# Nanobody substitutions at the surface of CyaY

The target was CyaY, an iron-sulfur cluster assembly protein from Polyangiaceae. Its binding site lay across several β-strands, bordered by loops and helical segments.

Target sequence: MTISESEFERVADKELTRLRQALDDSSIEAEVELEMGILSIEFPDGAKYIVNSHRAAKQIWMAADRSAWHFDPDLSTGKWTATKSGDELWSALEGTISKKAGKPFKLAR

Starting nanobody (VHH) sequence: QLQLVESGGGLVQAGGSMRLSCAASRNVELFIVGWHRQAPGKQRELVAKIFWRFTEYADSVKGRFTISRDNTKNTVYLQMNSLKVEDTAVYYCAAEGGSLRGPYWGQGTQVTVSS

The two are predicted to dock like this:
């Protein structure tokens, strides 16, 4: 149940890399960067969404629009689930981008 | 590598105010940056953290302490108001996120609140 910090880093880095690839393969109208293990999405109007890891908490943190999520990993499913809402990481990101774009947005998994 | 240097600590009377600074060797806008403190004989505890535009505070400091970031100076601040004797501690700045082998910690700055 409790993962080590090094195992967390491995699964979080893998997840951020997967998200970066899916965003690159998508039709998103934004600049996507993964620098120093921090994923950022910058839209033409200057809005920025950030997905980062928090090693001490063993969570992925996302800031998008006026919301923030803290996601816990489930190593058995590979899913990342928000502590408060129960939102899944990829679905939450899709939802925020869809709202921002004013149209449906999906990431290939 | 990321270096953090705390400053601004010292002696202050209860009820007073003090601002701590954490100067980073690079931009930390996208990192998770926090202030922690360790009183004598106690475990280090989180005081405040900032992530992008969101802040979180320990219950013991809510309404009295404010964390902020100035990206032009690569500096994170902790404004401490209405200080109490129990706020006496060494205050540490920490930053983490991404590929950091973090958290990276500063050396700490002593805050002493006298009655």
């Amino acid at each position: 149940m409790t993962i080590s910090e090094s195992e967390f880093e491995r699964v979080a880095d893998k997840e951020l890399t997967r998200l970066r690839q899916a965003l690159d393969d998508s039709s998103i109208e934004a600049e996507v960067e993964l620098e120093m293990g921090i994923l950022s999405i910058e839209f033409p109007d200057g809005a920025k969404y950030i997905v980062n890891s928090h090693r001490a908490a063993k969570q992925i943190w996302m800031a998008a629009d006026r919301s923030a999520w803290h996601f816990d990993p489930d190593l058995s499913t590979g899913k990342w689930t928000a502590t408060k809402s129960g939102d899944e990481l990829w679905s939450a990101l899709e939802g925020t981008i869809s709202k921002k774009a004013g149209k449906p947005f999906k990431l290939a998994r | 590598q990321l270096q953090l240097v705390e400053s601004g600590g010292g002696l202050v009377q209860a009820g007073g105010s003090m601002r701590l600074s954490c100067a980073a060797s690079r931009n930390v806008e996208l990192f998770i940056v926090g202030w922690h403190r360790q009183a004598p004989g106690k475990q280090r505890e989180l005081v405040a953290k900032i992530f992008w535009r969101f802040t979180e505070y320990a219950d013991s400091v809510k309404g009295r302490f404010t964390i902020s970031r100035d990206n032009t100076k690569n500096t994170v601040y902790l404004q401490m108001n209405s200080l109490k004797v129990e706020d006496t501690a060494v205050y540490y700045c920490a930053a983490e996120g991404g590929s950091l082998r973090g958290p990276y910690w500063g050396q700490g700055t002593q805050v002493t609140v006298s009655s």

Residues are numbered sequentially along each chain, without an antibody numbering scheme. The target's strands presented nonpolar I38, I50, W61 and A63 alongside polar N52 and H54, while M36, K48, R55 and R66 lay around them. All three nanobody CDRs contacted this surface.

The structures and outcomes here were all computed, and none of these nanobodies was made or measured. Each variant was built from and compared with the template, meaning the best design so far.

## L30V

Binder L30, in CDR1, rested against target I38 and I50 and made a backbone hydrogen bond to N52. With valine, predicted affinity was essentially unchanged, and the template kept leucine. V30 still touched both isoleucines. The hydrogen bond disappeared, but a new salt bridge between binder E29 and target K48 may have compensated.

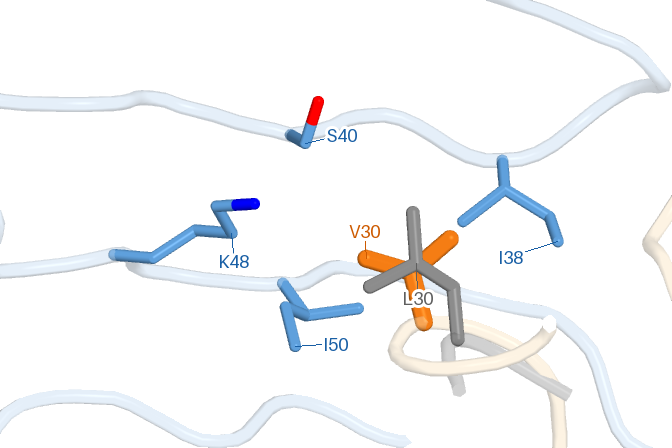
L30V beside target I38, S40, K48 and I50, with the old side chain gray, the new one orange and target residues blue. In every panel, a dashed line is a polar contact in that particular model; some don't hold up in repeat predictions, and the text doesn't count them.

## L30G, E56L and G98S

Binder L30 covered target I38 and I50, E56 hydrogen-bonded to target H70, and the G98 backbone bonded to target N52 and S53. Replacing all three ranked far worse, and the complex could not be modelled with confidence. Lost nonpolar contact or crowding at position 98 could have contributed, but the effects were not separable.

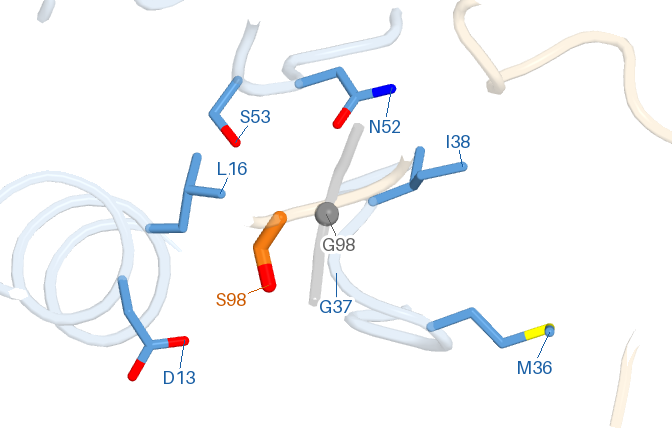
G98S among target M36, G37, I38, N52 and S53.

## W52G

The large CDR2 residue W52 lay against target K48, I50 and A63. Removing its side chain strengthened the modelled interaction, and W52G entered the template.

G52 only grazed I50, but binder E29 formed a salt bridge with target K48, and binder L30 reached target S40. Some contacts elsewhere were lost, including the hydrogen bond from binder K49 to target H54. The indole may have obstructed a better arrangement around K48: a residue can touch the target extensively without helping.

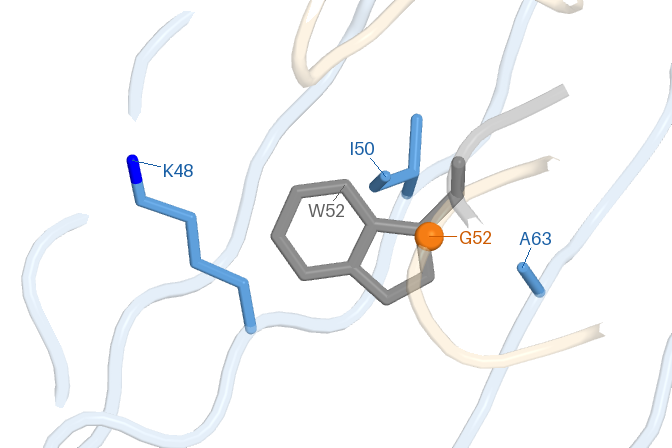
W52G facing target K48, I50 and A63.

## F51W

Binder F51, also in CDR2, sat among target I50, N52, W61, M62 and A63. The tryptophan variant ranked far worse and had no reliable placement. Its larger ring system probably did not fit the space that phenylalanine occupied.

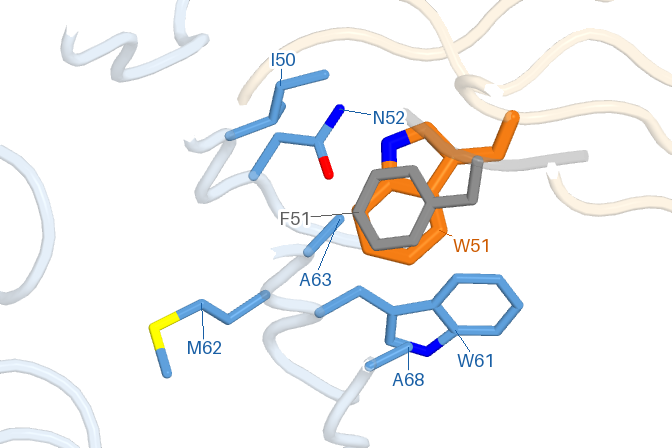
F51W among target I50, N52, W61, M62 and A63.

## E29A

In the template, binder E29 lay along target K48 and paired with its positive charge. Predicted affinity was lower with alanine. A29 merely brushed target I50, and binder G98 lost its backbone bond to target S53. The decline suggested that the salt bridge was useful.

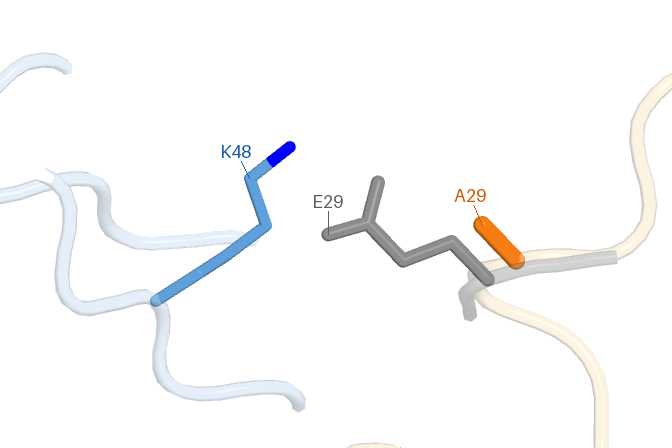
E29A next to target K48.

## F51L

Leucine replaced the binder ring that contacted target I50, N52, W61, M62 and A63. The modelled interaction got weaker. L51 retained I50, W61 and A63 but missed N52 and M62, and binder E29 lost its packing against target K48. Since both a larger and a smaller side chain did worse, this patch appeared to select for shape as well as hydrophobicity.

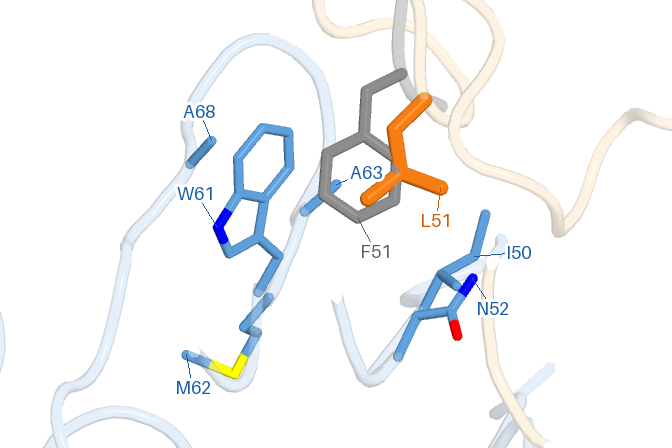
F51L with target I50, N52, W61, M62 and A63.

## L30W, G98V and R101V

Binder L30 touched target I38, S40 and I50. In CDR3, G98 bonded through its backbone to target N52 and S53, and R101 sat near target R55. The combined substitutions ranked far worse, leaving the binding geometry uncertain. A branched valine may have disrupted the close backbone approach that glycine allowed, although G98V was never tried alone.

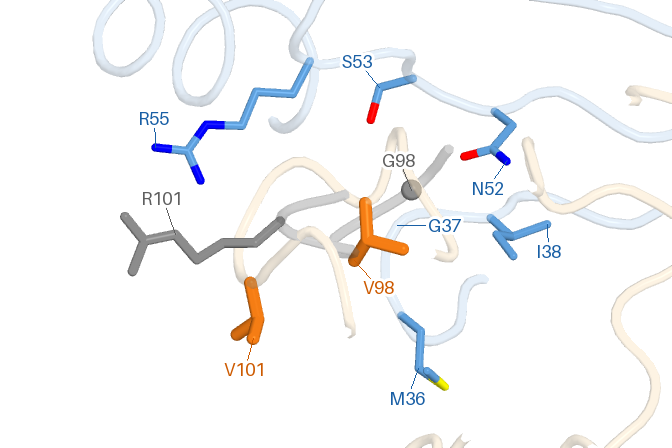
G98V and R101V near target M36, N52, S53 and R55.

## K49D, G97A and S99Y

Binder K49 lightly touched target W61 and H70, G97 skimmed target N52, S53 and H54, and S99 met target M36 through packing and a backbone hydrogen bond. Predicted affinity was much lower for this variant.

Y99 reached target D13, M36, G37 and R55, and D49 contacted W61. However, A97 now grazed only M36, and binder L30 lost its contacts with target S40 and N52. The interface seemed to have shifted unfavorably, with no single substitution clearly responsible.

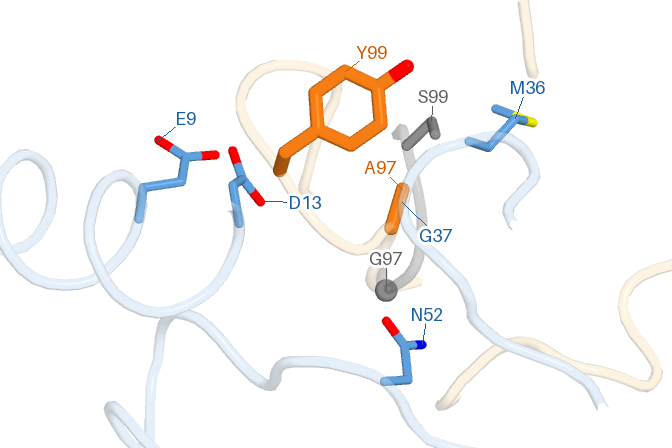
S99Y and G97A near target D13, M36, G37 and N52, with the old binder laid onto the new pose.

## I32P, R53E and S99Y

Binder I32 contacted target H54 and W61, R53 lay near the like charge of target R66, and S99 rested on target M36. This combination ranked worse.

P32 kept only W61, E53 met R66, and Y99 touched M36 and I38. Binder R101 gained a salt bridge to target E9, but binder G98 lost its bond to target N52. Proline's constrained backbone may have been costly enough to mask any benefit from the other substitutions.

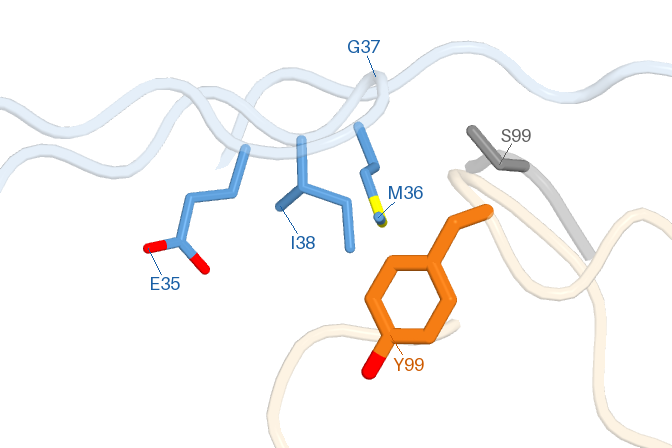
S99Y beside target E35, M36, G37 and I38.

## R101P

Binder R101 placed a positive charge close to target R55. Proline gave a higher predicted affinity and was carried forward with W52G. P101 made only glancing contact with target E5 and R55, so the gain plausibly came from relieving repulsion or stiffening CDR3.

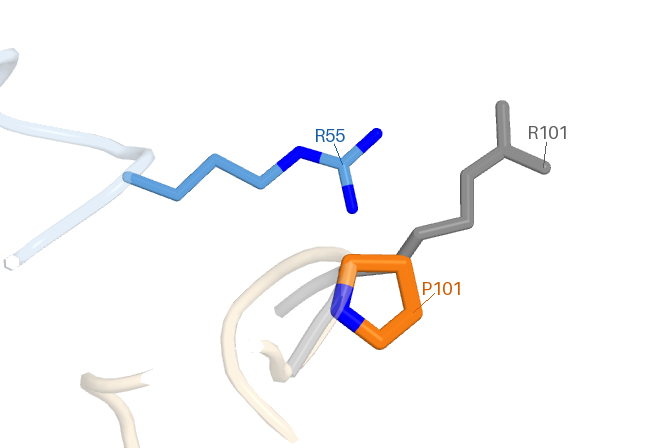
R101P near target R55.

## K49V

Binder K49 had just a marginal contact with target W61. Valine weakened the modelled interaction. V49 had no consistent target partner, and binder S99 lost its packing against target M36. The local contacts did not explain this result well.

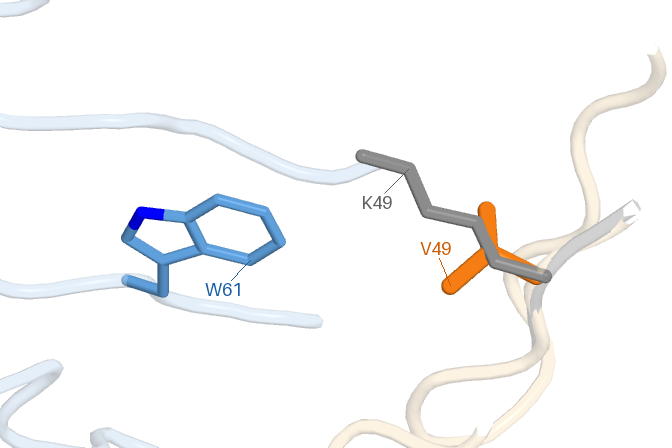
K49V beside target W61.

## S99Y

Binder S99 lay against target M36 and hydrogen-bonded to its backbone. On its own, tyrosine ranked far worse, and no dependable pose emerged. In this template, the loop may have been unable to accommodate a large ring in place of serine's short-range bonds.

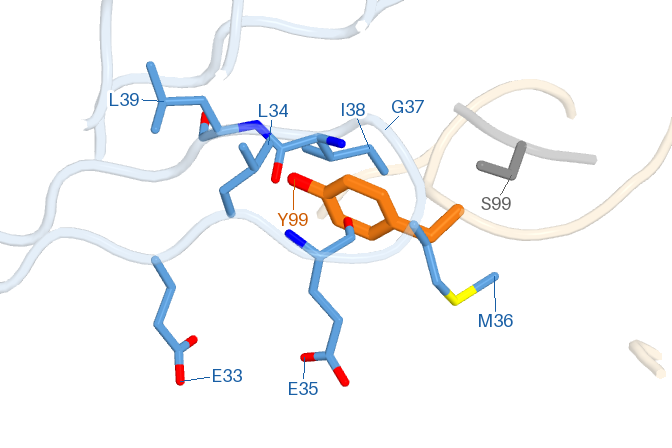
S99Y near target E35, M36, G37 and I38, with the variant laid onto the earlier design's pose.

## L30F, F51W and F54G

Binder L30 and F51 covered the target's nonpolar strand residues, while F54 leaned on target R66, S67 and A68. The variant ranked far below the template and could not be confidently positioned. F51W had already done badly alone and might have sufficed here, so little could be learned about the other two substitutions.

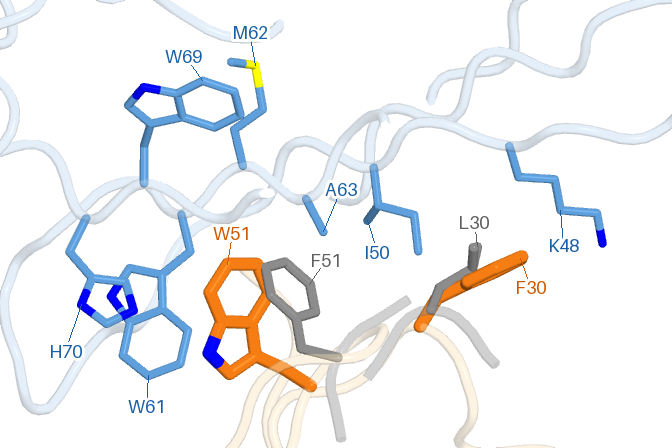
F51W and L30F with target K48, I50, W61, M62 and A63.

## F31A

In CDR1, F31 pressed against target I38. Trimming it to alanine made the modelled interaction much weaker. A31 had no lasting contact, and binder S99 lost packing and a hydrogen bond at target M36. The ring therefore seemed both to cover I38 and to support CDR3.

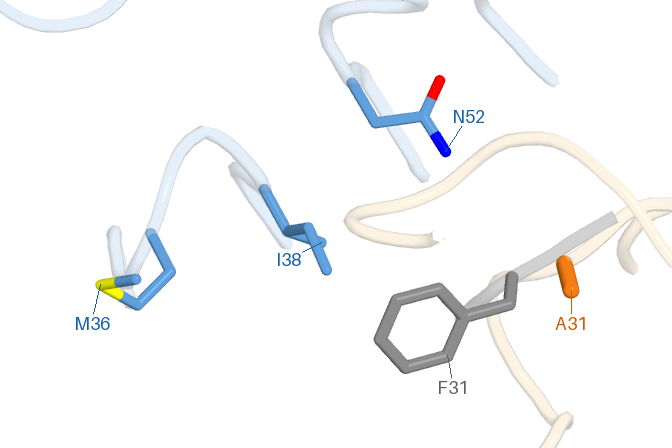
F31A near target M36, I38 and N52.

## E29D, L30Y and E56D

Binder E29 paired with target K48, L30 touched target I38, S40 and I50, and E56 no longer had a regular partner. Predicted affinity fell sharply. Y30 preserved leucine's contacts and added K48, D29 lost the salt bridge, and D56 remained unengaged. Aspartate may have been too short despite its matching charge, or tyrosine may have crowded the lysine.

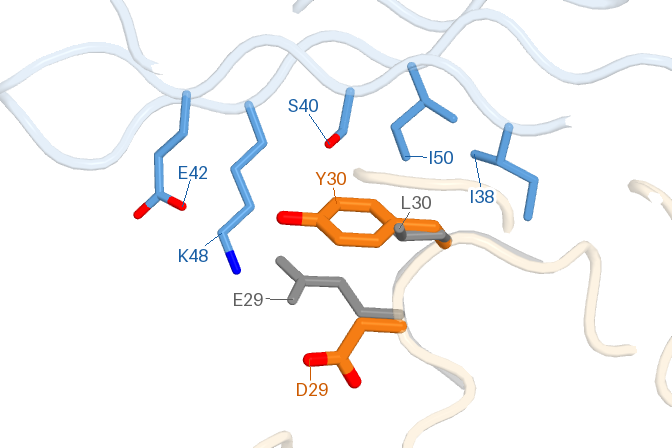
L30Y and E29D beside target I38, S40, K48 and I50.

## G97N

Binder G97 made only faint contact with target N52, S53 and H54. Asparagine ranked far worse, with no trustworthy model of the complex. Glycine probably mattered for its small size or for backbone angles that other residues adopt less readily.

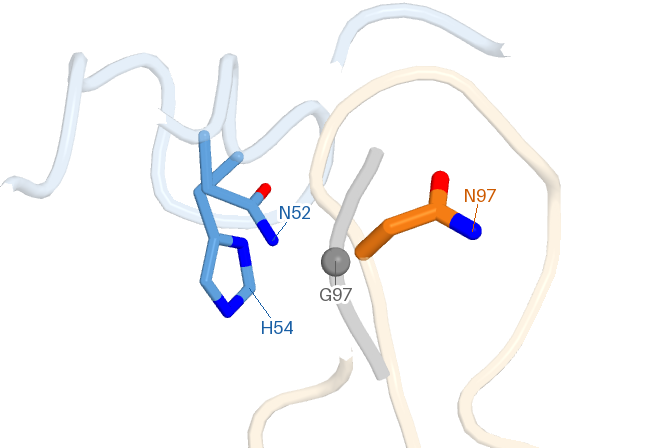
G97N near target N52 and H54, with the variant laid onto the earlier design's pose.

## L30W

Binder L30 contacted target I38, S40 and I50, with its backbone bonded to N52. Tryptophan lowered predicted affinity. W30 kept all these contacts and added target K48, so lost contacts could not explain the decline. Its bulk may have strained the fit, consistent with the earlier tolerance of valine.

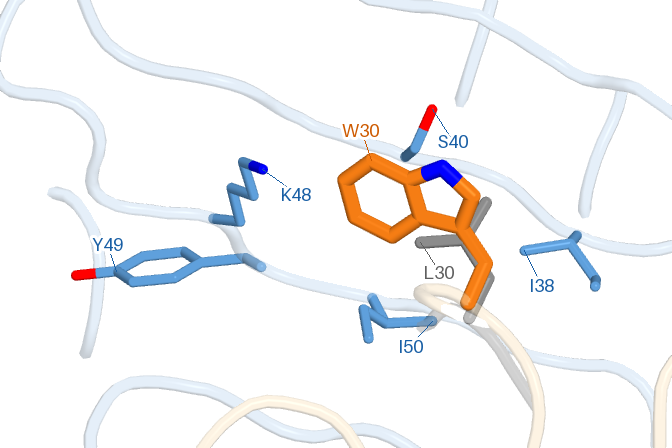
L30W among target I38, S40, K48 and I50.

## K49S

Serine replaced binder K49, which scarcely reached target W61. The variant ranked about the same, and lysine stayed. S49 made no persistent contact, and binder E96 lost its hydrogen bond to target H54. The positive charge thus seemed dispensable, and valine's penalty may have reflected its branching or nonpolar character.

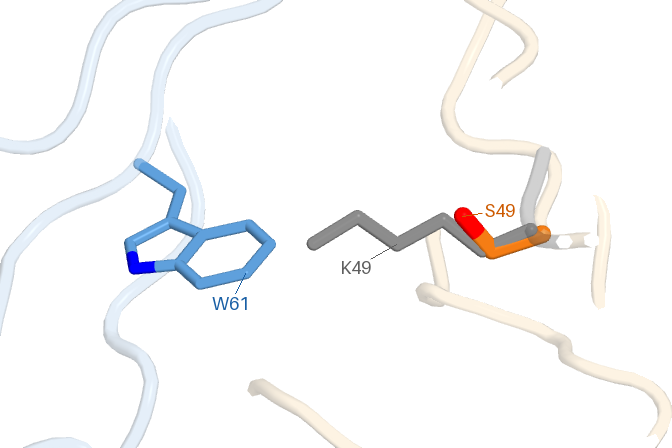
K49S next to target W61.

## F31Y, R53E and S99Y

Binder F31 covered target I38, R53 lay against the similarly charged target R66, and S99 bonded to target M36. Together the substitutions raised predicted affinity, and all three were kept.

Y31 retained I38, and E53 packed against R66, replacing a like charge with an opposite one. Y99 hydrogen-bonded to target D13 and touched M36, G37 and R55, while binder G98 gained a backbone bond to R55. Because S99Y alone had ranked far worse in the same template, its fit apparently depended on one or both accompanying substitutions.

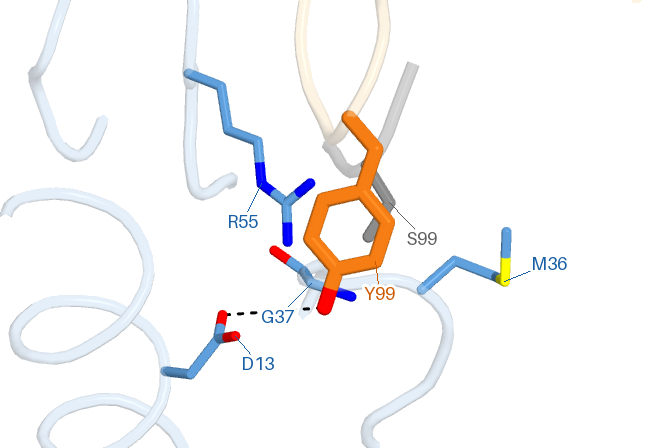
S99Y among target D13, M36, G37 and R55.

## The final design: F31Y, W52G, R53E, S99Y and R101P

The last variant was the best overall. It ranked far better than the starting nanobody, and its interface was predicted with confidence.

Final sequence: QLQLVESGGGLVQAGGSMRLSCAASRNVELYIVGWHRQAPGKQRELVAKIFGEFTEYADSVKGRFTISRDNTKNTVYLQMNSLKVEDTAVYYCAAEGGYLPGPYWGQGTQVTVSS

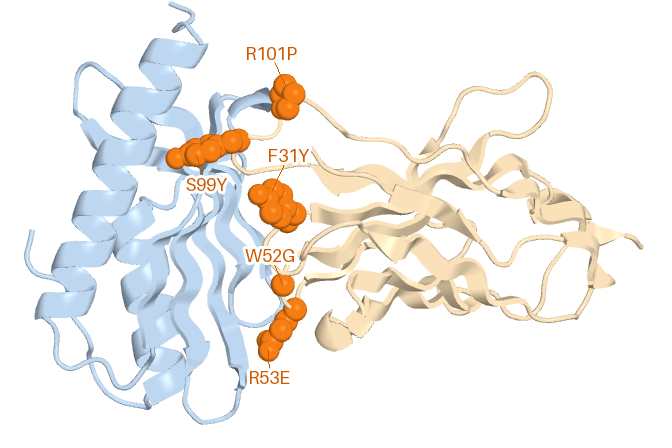
The final complex, with the target pale blue, the binder pale orange and side chains that differ from the start as orange spheres.

## What the predictions favored

On the target's strands, the predictions favored closely fitted nonpolar groups: phenylalanine at binder position 51, a modest aliphatic residue at 30, and an aromatic ring at 31 over target I38. Binder I32, F54 and E96 also contacted the target, though none was varied alone.

Around this core, they favored glutamate at binder position 29 to reach target K48, glycine over tryptophan at 52, and proline over arginine at 101, near target R55. In CDR3, glycines at 97 and 98 appeared to let the backbone approach target N52 and S53. Tyrosine at binder position 99 was favored only together with Y31 and E53.

The changes to avoid, according to these models, were resizing binder F51, placing a bulky ring at 30, removing the ring at 31, shortening E29, putting valine at 49, and adding side chains at 97 or 98.